Client: The target is the bacterial ribonuclease VapC: MTHYLLDTNICIYIINQKPESVYKKFKKIKLENIFISSITEFELKYGVQKDLHFERNLKVLEEFLGYLNILQFVSKDASKAAKIRVELERVGKPIGPFDLLIASQALANKLTLVTNNEKEFARIKEIKMESWL

The starting minibinder is: DLERLRKELRFIKFLHLFGPGGDFNEKAEKEAKEDLEEIIEQYGADSKEAREIAEEVIEEFEKELEEAKKKKKKKKKKKEE

In silico complex, binder last:
């Protein structure tokens, strides 16, 4: 049974139901197996505040989030993130700080990361990821 | 279980009622009903209880969709006046 962690852009695609390939794949997965990071929650709420990613108000976003399993960023995730950050620094291949936190949650909780930014996350060894495009 | 089915159906209903700017047309209505039916099939809605839940959510969708159509109709009349 695969448990998925959706990145921020995937959530936007699901809400907009475009690209259709992402929405069709999403529909086939039971909600109990779908997670989002509290970091992604922040990014979506930030987008609503800026009106960059949504044309809907915060109420609509909060209802969307209420259907999903929100994974809080906790101590074990911080430990994983610190280790990964040092590893990436040693090889000169850092990633964005929020992407690091989300990826660390995926690893610490044995989730498959759903992302269309595979190039960035491929820098992290042992991460499981899928593109639903 | 049956509560998971209810949650799944209501989530799809929500996405269709409040997704893409909240615009409803005949195409969007058809797509929503197809998505609801697909979820019902995935759960194997062979039990009376599963069918009752499916009917409940479909009725909710139809009522909410009708309300959305009425609001759109009122806004169009005001523009034309």
């Amino acid at each position: 049974m695969t448990h998925y962690l959706l990145d921020t852009n995937i959530c936007i695609y699901i809400i907009n139901q475009k690209p259709e390939s992402v929405y069709k794949k999403f529909k086939k997965i039971k909600l109990e197996n779908i997670f989002i990071s509290s970091i992604t929650e922040f990014e979506l709420k930030y987008g609503v505040q800026k009106d960059l990613h949504f044309e809907r108000n915060l109420k609509v976003l909060e209802e969307f989030l209420g259907y999903l399993n929100i994974l809080q960023f906790v101590s074990k995730d911080a430990s994983k993130a610190a280790k990964i950050r040092v590893e990436l620094e040693r090889v000169g291949k850092p990633i964005g700080p929020f992407d690091l936190l989300i990826a660390s949650q995926a690893l610490a909780n044995k989730l498959t990361l759903v992302t269309n930014n595979e190039k960035e996350f491929a820098r992290i060894k042992e991460i499981k990821m899928e593109s639903w495009l | 279980d049956l509560e998971r089915l209810r949650k799944e159906l209501r989530f799809i209903k929500f996405l269709h009622l409040f997704g893409p700017g909240g615009d409803f047309n005949e195409k969007a209505e058809k797509e929503a009903k197809e998505d609801l039916e697909e979820i019902i099939e995935q759960y194997g809605a062979d039990s009376k209880e599963a069918r009752e839940i499916a009917e409940e959510v479909i009725e909710e969708f139809e009522k909410e969709l009708e309300e959305a159509k009425k609001k759109k109709k009122k806004k169009k009349k005001k523009k034309e006046e």

Consultant: All the structures and outcomes here are predictions from a structural model, plausible but not verified by measurement.

Client: The first step changes binder Glu80 to Lys, in helix 3, where the glutamate makes no lasting contact with the target. Should this count as a downgrade?

Consultant: No, it is predicted to be a lateral move, so the starting design remains the running best. Lys80 also stays clear of the target, which probably explains why reversing the charge matters so little.

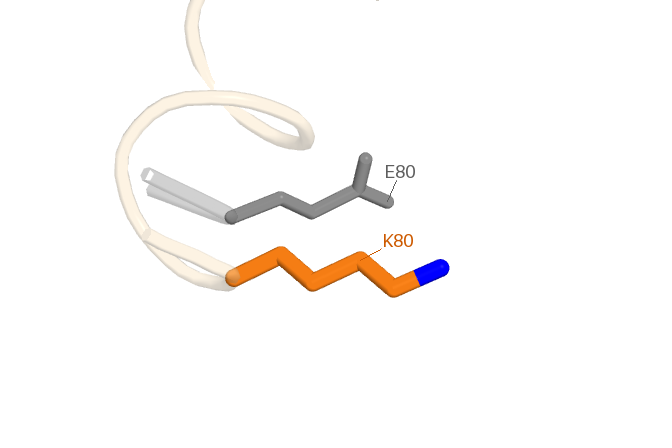
Binder Glu80 to Lys, with no target residue near enough to draw; in the close-ups, old side chains are gray, new ones orange and target residues blue. Here and below, any dashes link polar atoms that lie close in one sampled model; some don't hold up in repeat predictions, and the text doesn't count them.

Client: Binder Asp35 to Met, in helix 2. The aspartate lies against target Tyr23 and Lys27, hydrogen bonding to the first and forming a salt bridge with the second. True or false: the variant and the running best bind about equally?

Consultant: False; it is predicted to bind worse and is dropped. No reliable bound arrangement emerges, but methionine lacks the carboxylate behind both polar interactions, a likely cause.

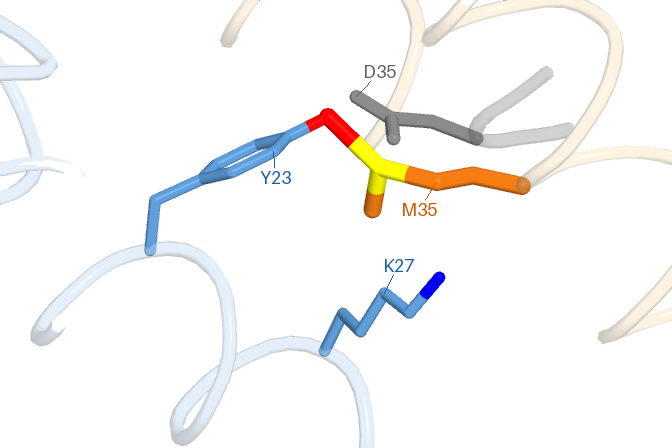
Binder Asp35 to Met, with target Tyr23 and Lys27.

Client: Do Glu8 to Ile and Arg10 to Leu, both in binder helix 1, improve binding? Glu8 rests against target Lys30 and Leu31 and hydrogen bonds to the Leu31 backbone, while Arg10 grazes target Tyr67.

Consultant: No, predicted binding is worse, and the binder's placement becomes uncertain. Isoleucine's side chain cannot hydrogen bond, which may matter, but either substitution could be responsible.

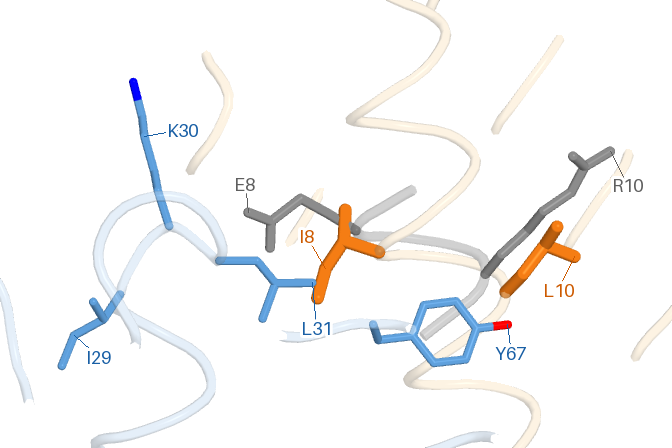
Binder Glu8 to Ile and Arg10 to Leu, with target Ile29, Lys30, Leu31 and Tyr67.

Client: Any binding benefit from changing that same Glu8 to Arg, on its own?

Consultant: No predicted benefit and no harm, so Glu8 stays. Arg8 still lies against target Lys30 and Leu31 but hydrogen bonds to the backbone of target Lys27 instead. Elsewhere, binder Lys7 loses its hydrogen bond to the target Tyr67 backbone. A long polar side chain of either charge seems acceptable at position 8.

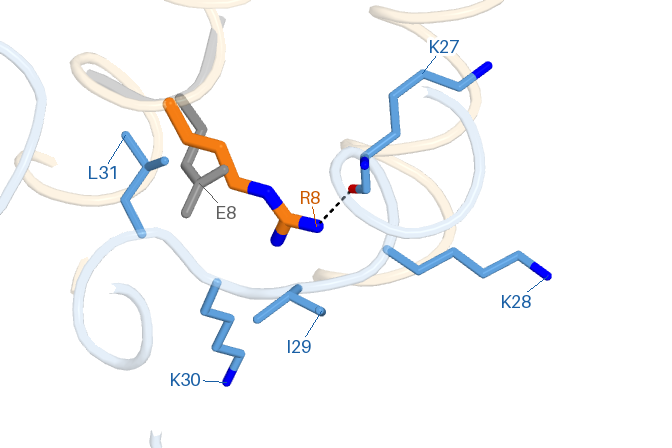
Binder Glu8 to Arg, with the target stretch from Lys27 to Leu31.

Client: Do Arg10 to Met and Phe11 to Ile compromise recognition? Binder Arg10 only brushes target Tyr67, while Phe11, also in helix 1, nestles among target Phe26, Leu31, Phe64, Tyr67 and Leu68.

Consultant: Yes, recognition is predicted to suffer, and the model cannot place the binder with confidence. A shorter, branched isoleucine may fill that hydrophobic patch poorly, though Met10 could contribute too.

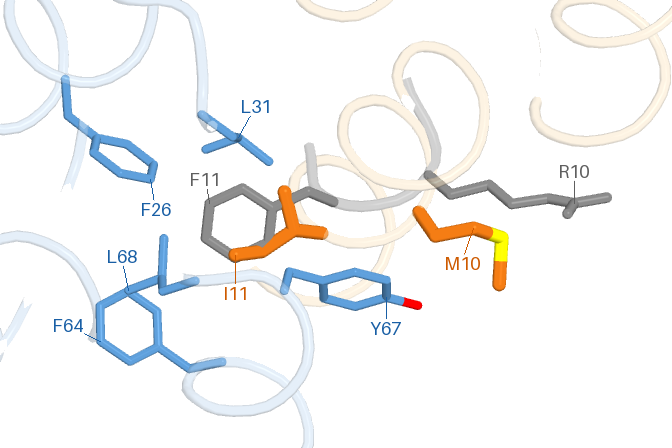
Binder Arg10 to Met and Phe11 to Ile, with target Phe26, Leu31, Phe64, Tyr67 and Leu68.

Client: Binder Gln42, in helix 2, just skims target Lys27 and Lys28. Does the Gln42 to Ala variant bind less well than the running best?

Consultant: No, about as well by prediction, though an uncertain binding position leaves some doubt. The glutamine probably contributes little, and the running best is unchanged.

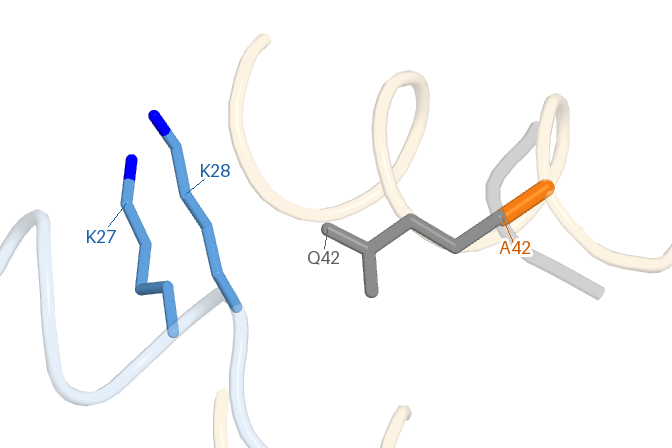
Binder Gln42 to Ala, with target Lys27 and Lys28.

Client: Next come Phe11 to Met, in the target's hydrophobic patch, and Gln42 to Leu, at that lightly touching position. Is this a downgrade?

Consultant: No, the predicted move is sideways, and neither is kept. Met11 holds on to target Phe26, Leu31 and Tyr67 but loses Phe64 and Leu68, while Leu42 settles against target Lys28 and Lys30. A gain at 42 might offset a loss at 11, but the pair cannot establish that.

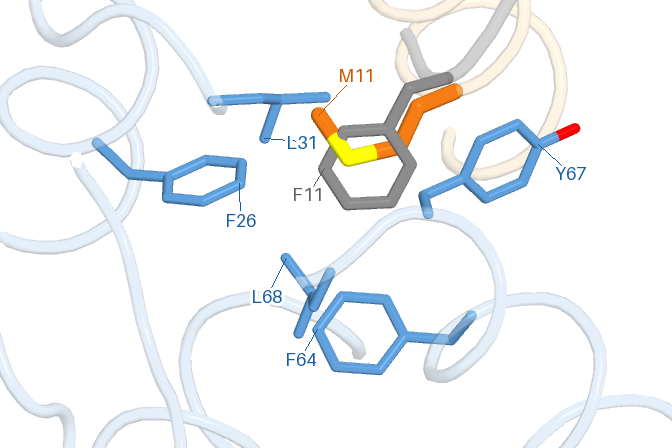
Binder Phe11 to Met, with target Phe26, Leu31, Phe64, Tyr67 and Leu68.

Client: This step combines Phe11 to Val, Leu15 to Met and Pro20 to Ile. Besides Phe11's patch, binder Leu15 in helix 1 touches target Phe64 and makes a backbone hydrogen bond to target Gln17, and Pro20, in a loop, meets target Asn16. True or false: binding stays about equal?

Consultant: False; the variant is expected to bind worse and has no dependable docking position. Valine may be too small for the patch, and losing proline may loosen the loop, but the effects cannot be separated.

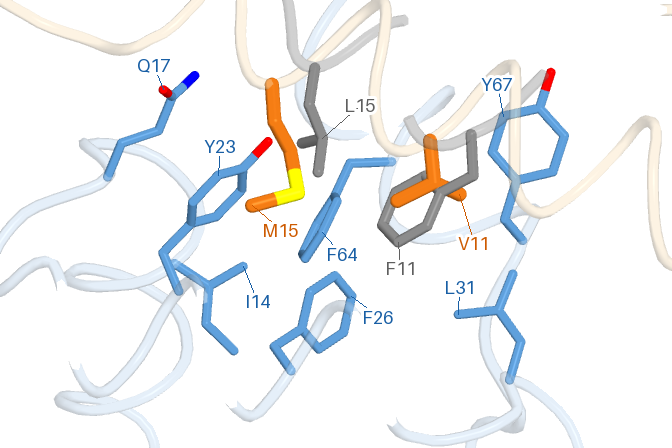
Binder Phe11 to Val and Leu15 to Met, with target residues including Ile14, Gln17, Phe26 and Phe64.

Client: Does pairing Glu8 to Tyr with Phe11 to Ile improve binding? That replaces the binder's hydrogen bond partner for target Leu31 and its ring in the hydrophobic patch.

Consultant: No, modelled binding falls, and the arrangement of the complex is unclear. Both variants containing Ile11 fare worse, which casts suspicion on it without clearing Tyr8.

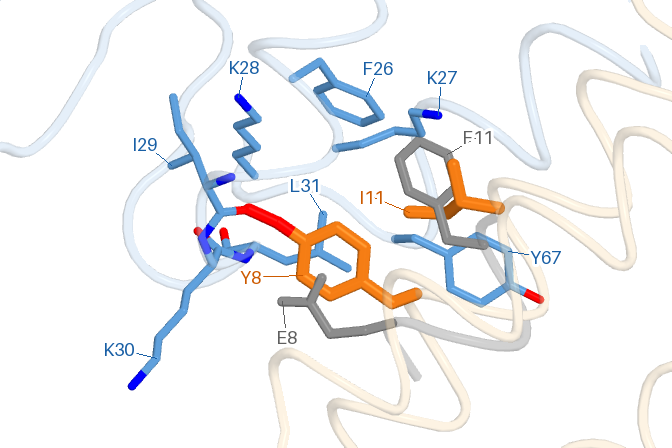
Binder Glu8 to Tyr and Phe11 to Ile, with target Phe26 through Leu31 and Tyr67.

Client: Any benefit from Ile12 to Val with Phe14 to His, in helix 1? Binder Ile12 lightly touches target Tyr23 and Lys27, and Phe14 lies across target Val60, Glu63, Phe64 and Tyr67.

Consultant: None; the pair is a predicted liability, with no trustworthy placement. Histidine is smaller and more polar than phenylalanine and may suit that largely hydrophobic surface less well, though Val12 is not ruled out.

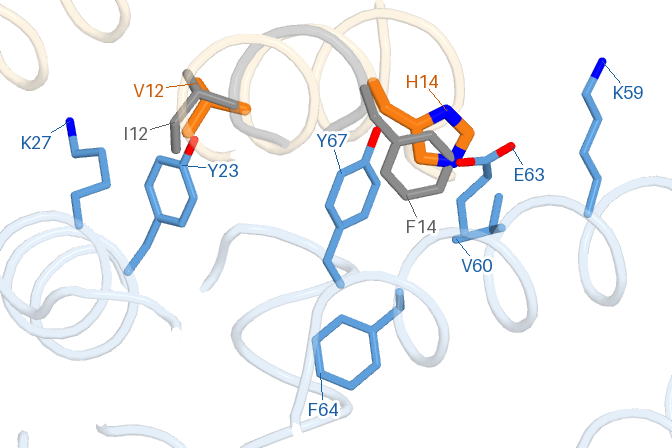
Binder Ile12 to Val and Phe14 to His, with target residues including Tyr23, Lys27, Val60, Glu63, Phe64 and Tyr67.

Client: Do Phe14 to Tyr, on that same surface, and Asp35 to Ala, at the binder's link to target Tyr23 and Lys27, compromise recognition?

Consultant: Yes, predicted recognition is weaker, and the bound position is in doubt. Alanine, like methionine earlier, removes the carboxylate. That could be enough, so this says little about Tyr14.

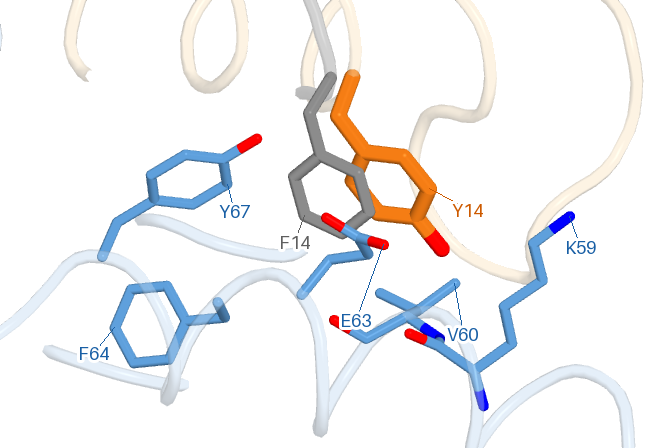
Binder Phe14 to Tyr, with target Lys59, Val60, Glu63, Phe64 and Tyr67.

Client: Now Phe14 to Leu, Glu38 to Pro and Gln42 to Arg. Binder Phe14 covers the surface around target Phe64, Glu38 forms a salt bridge with target Lys27, and Gln42 skims that lysine and Lys28. Does this variant bind less well?

Consultant: Yes, less well in the prediction, with no convincing complex. Proline removes the salt bridge partner and may distort helix 2, leucine covers less surface, and arginine brings positive charge near lysines. Any of these could hurt.

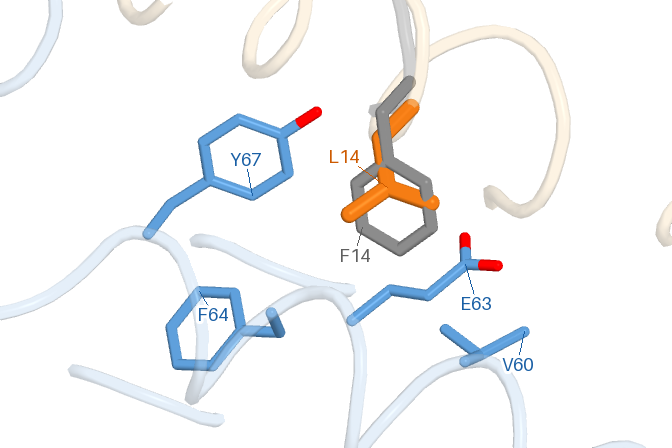
Binder Phe14 to Leu, with target Val60, Glu63, Phe64 and Tyr67.

Client: Binder Arg4, early in helix 1, forms a salt bridge with target Glu32. Is Arg4 to Phe a downgrade?

Consultant: No, it is computed to be roughly level, and Arg4 stays. Phenylalanine cannot form that bridge, so the bridge may be dispensable, although the variant's uncertain placement makes this tentative.

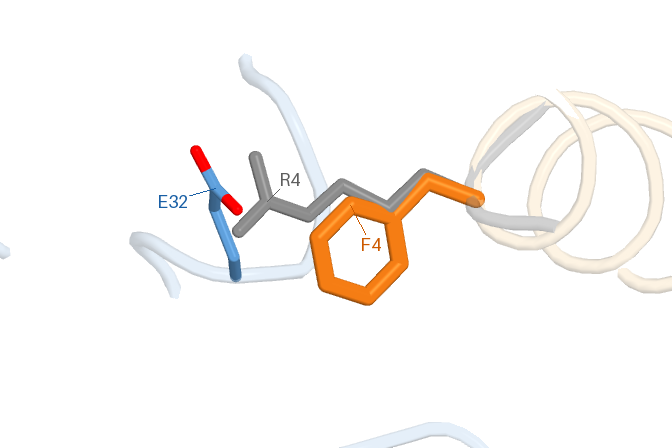
Binder Arg4 to Phe, with target Glu32.

Client: Binder Tyr43, in helix 2, makes only glancing contact with target Lys30. True or false: the Tyr43 to Arg variant binds about as well as the running best?

Consultant: False; it is predicted to bind better and becomes the running best. Arg43 lies against target Lys30 and hydrogen bonds to the backbones of target Lys27 and Ile29, while binder Lys7 gains contact with target Leu31. Arginine's reach and hydrogen bond donors probably suit the exposed backbone carbonyls there.

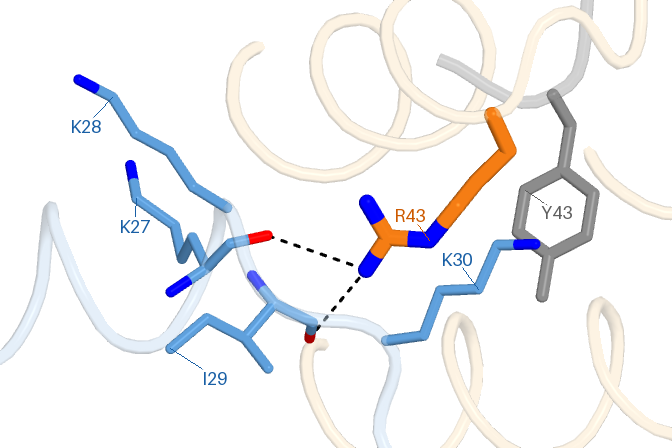
Binder Tyr43 to Arg, with target Lys27, Lys28, Ile29 and Lys30.

Client: Do Phe18 to Val, Ala54 to Phe and Lys63 to Val improve on that? Binder Phe18, in helix 1, grazes target Val60; the others, in helix 3, have no stable target contact.

Consultant: Yes, predicted binding rises, and all three join Arg43 in the running best. Val18 fits against target Val60, and binder Leu15 gains contact with target Ile14. The smaller side chain may let helix 1 seat more closely. Phe54 and Val63 stay off the target but could affect the binder's fold, so no single substitution earns the credit.

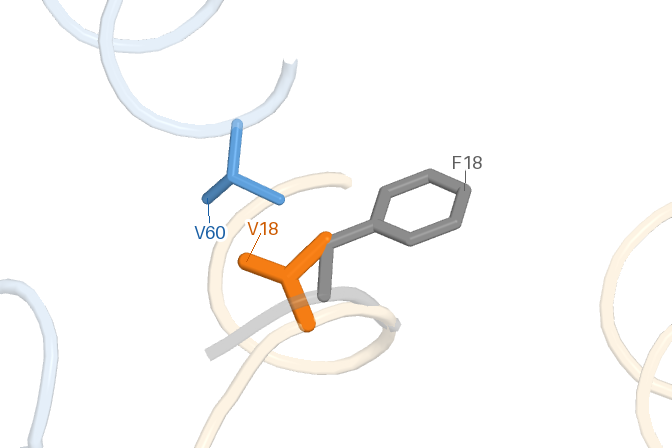
Binder Phe18 to Val, with target Val60.

Client: Any benefit from Arg4 to His with Phe11 to Tyr? Binder Arg4 leans on target Glu32 and forms its salt bridge, and Phe11 still fills the hydrophobic patch.

Consultant: None; the pair is predicted to be far worse and is discarded. His4 hardly reaches target Glu32, Tyr11 loses target Leu68, and binder Leu15 loses target Phe64. Since Phe4 appears tolerated earlier, I suspect Tyr11, whose hydroxyl may sit badly among nonpolar side chains, but it is not tested alone.

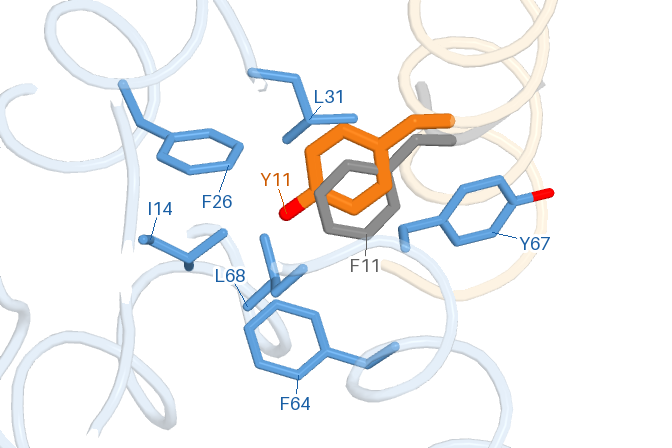
Binder Phe11 to Tyr, with target Ile14, Phe26, Leu31, Phe64, Tyr67 and Leu68.

Client: Do Glu8 to Gln and Gln42 to Leu compromise recognition? In the running best, binder Glu8 touches target Leu31 and hydrogen bonds to its backbone, and Gln42 rests on target Lys28.

Consultant: No, recognition is predicted to improve, and both are carried forward. Gln8 hydrogen bonds to the backbones of target Ile29 and Leu31 and touches Lys30 and Leu31, plausibly because an amide can both donate and accept. Leu42 spreads over target Lys28, Ile29 and Lys30. Binder Arg43 gives up target Lys30 and its hydrogen bond to Ile29, and takes over the Glu32 salt bridge from Arg4. The gain belongs to the pair.

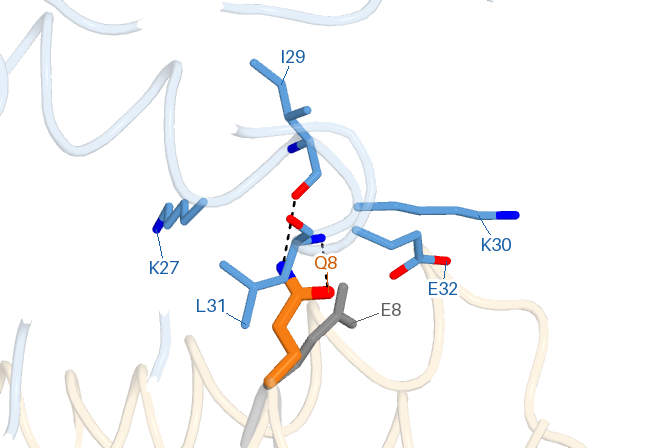
Binder Glu8 to Gln, with target Lys27, Ile29, Lys30, Leu31 and Glu32.

Client: Binder Glu31, in helix 2, has no persistent target contact. Does the Glu31 to Asp variant bind less well?

Consultant: No, just as well by prediction, and Glu31 stays. Asp31 keeps the charge and is likewise away from the target, so little change makes sense.

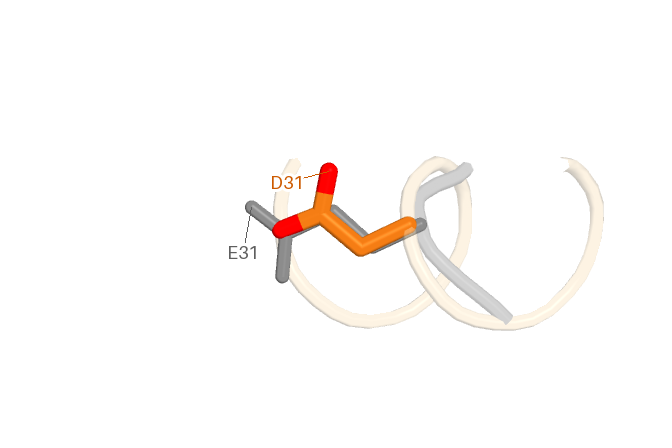
Binder Glu31 to Asp, with no target residue near enough to draw.

Client: Which design is best overall?

Consultant: The one carrying Glu8 to Gln, Phe18 to Val, Gln42 to Leu, Tyr43 to Arg, Ala54 to Phe and Lys63 to Val. It is predicted to bind far better than the start, with a confidently modelled interface.

Its sequence is: DLERLRKQLRFIKFLHLVGPGGDFNEKAEKEAKEDLEEIIELRGADSKEAREIFEEVIEEFEVELEEAKKKKKKKKKKKEE

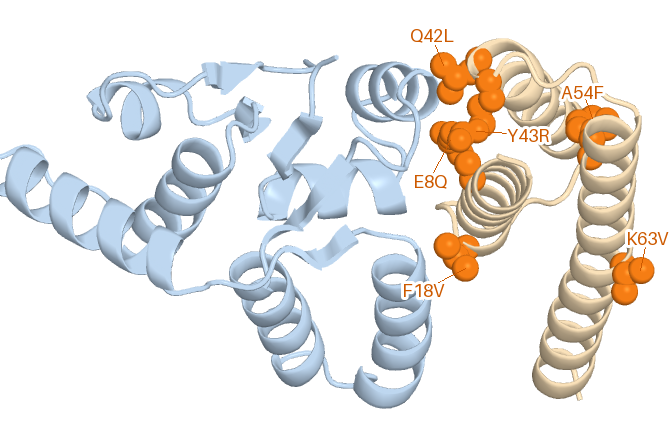
The whole final complex, with the target pale blue, the binder pale orange and the side chains that differ from the start as orange spheres.

Client: What does this target want from a binder?

Consultant: The predictions favor a hydrophobic face on helix 1, with Phe11 in the patch around target Phe26, Leu31 and Phe64, Phe14 and Leu15 alongside, and compact Val18 against target Val60. Along the target's Lys27 to Glu32 stretch, they favor binder Gln8 for backbone hydrogen bonds, Leu42 for nonpolar contact and Arg43 for polar pairing. Binder Asp35 and Glu38 supply negative charge for target Lys27, while Asp35 and His16 hydrogen bond to target Tyr23.

The clearest thing to avoid is removing the carboxylate at binder position 35. The predictions also lean against Ile, Val or Tyr at 11, replacing Phe14, and proline within helix 2, though those warnings all come from combined substitutions.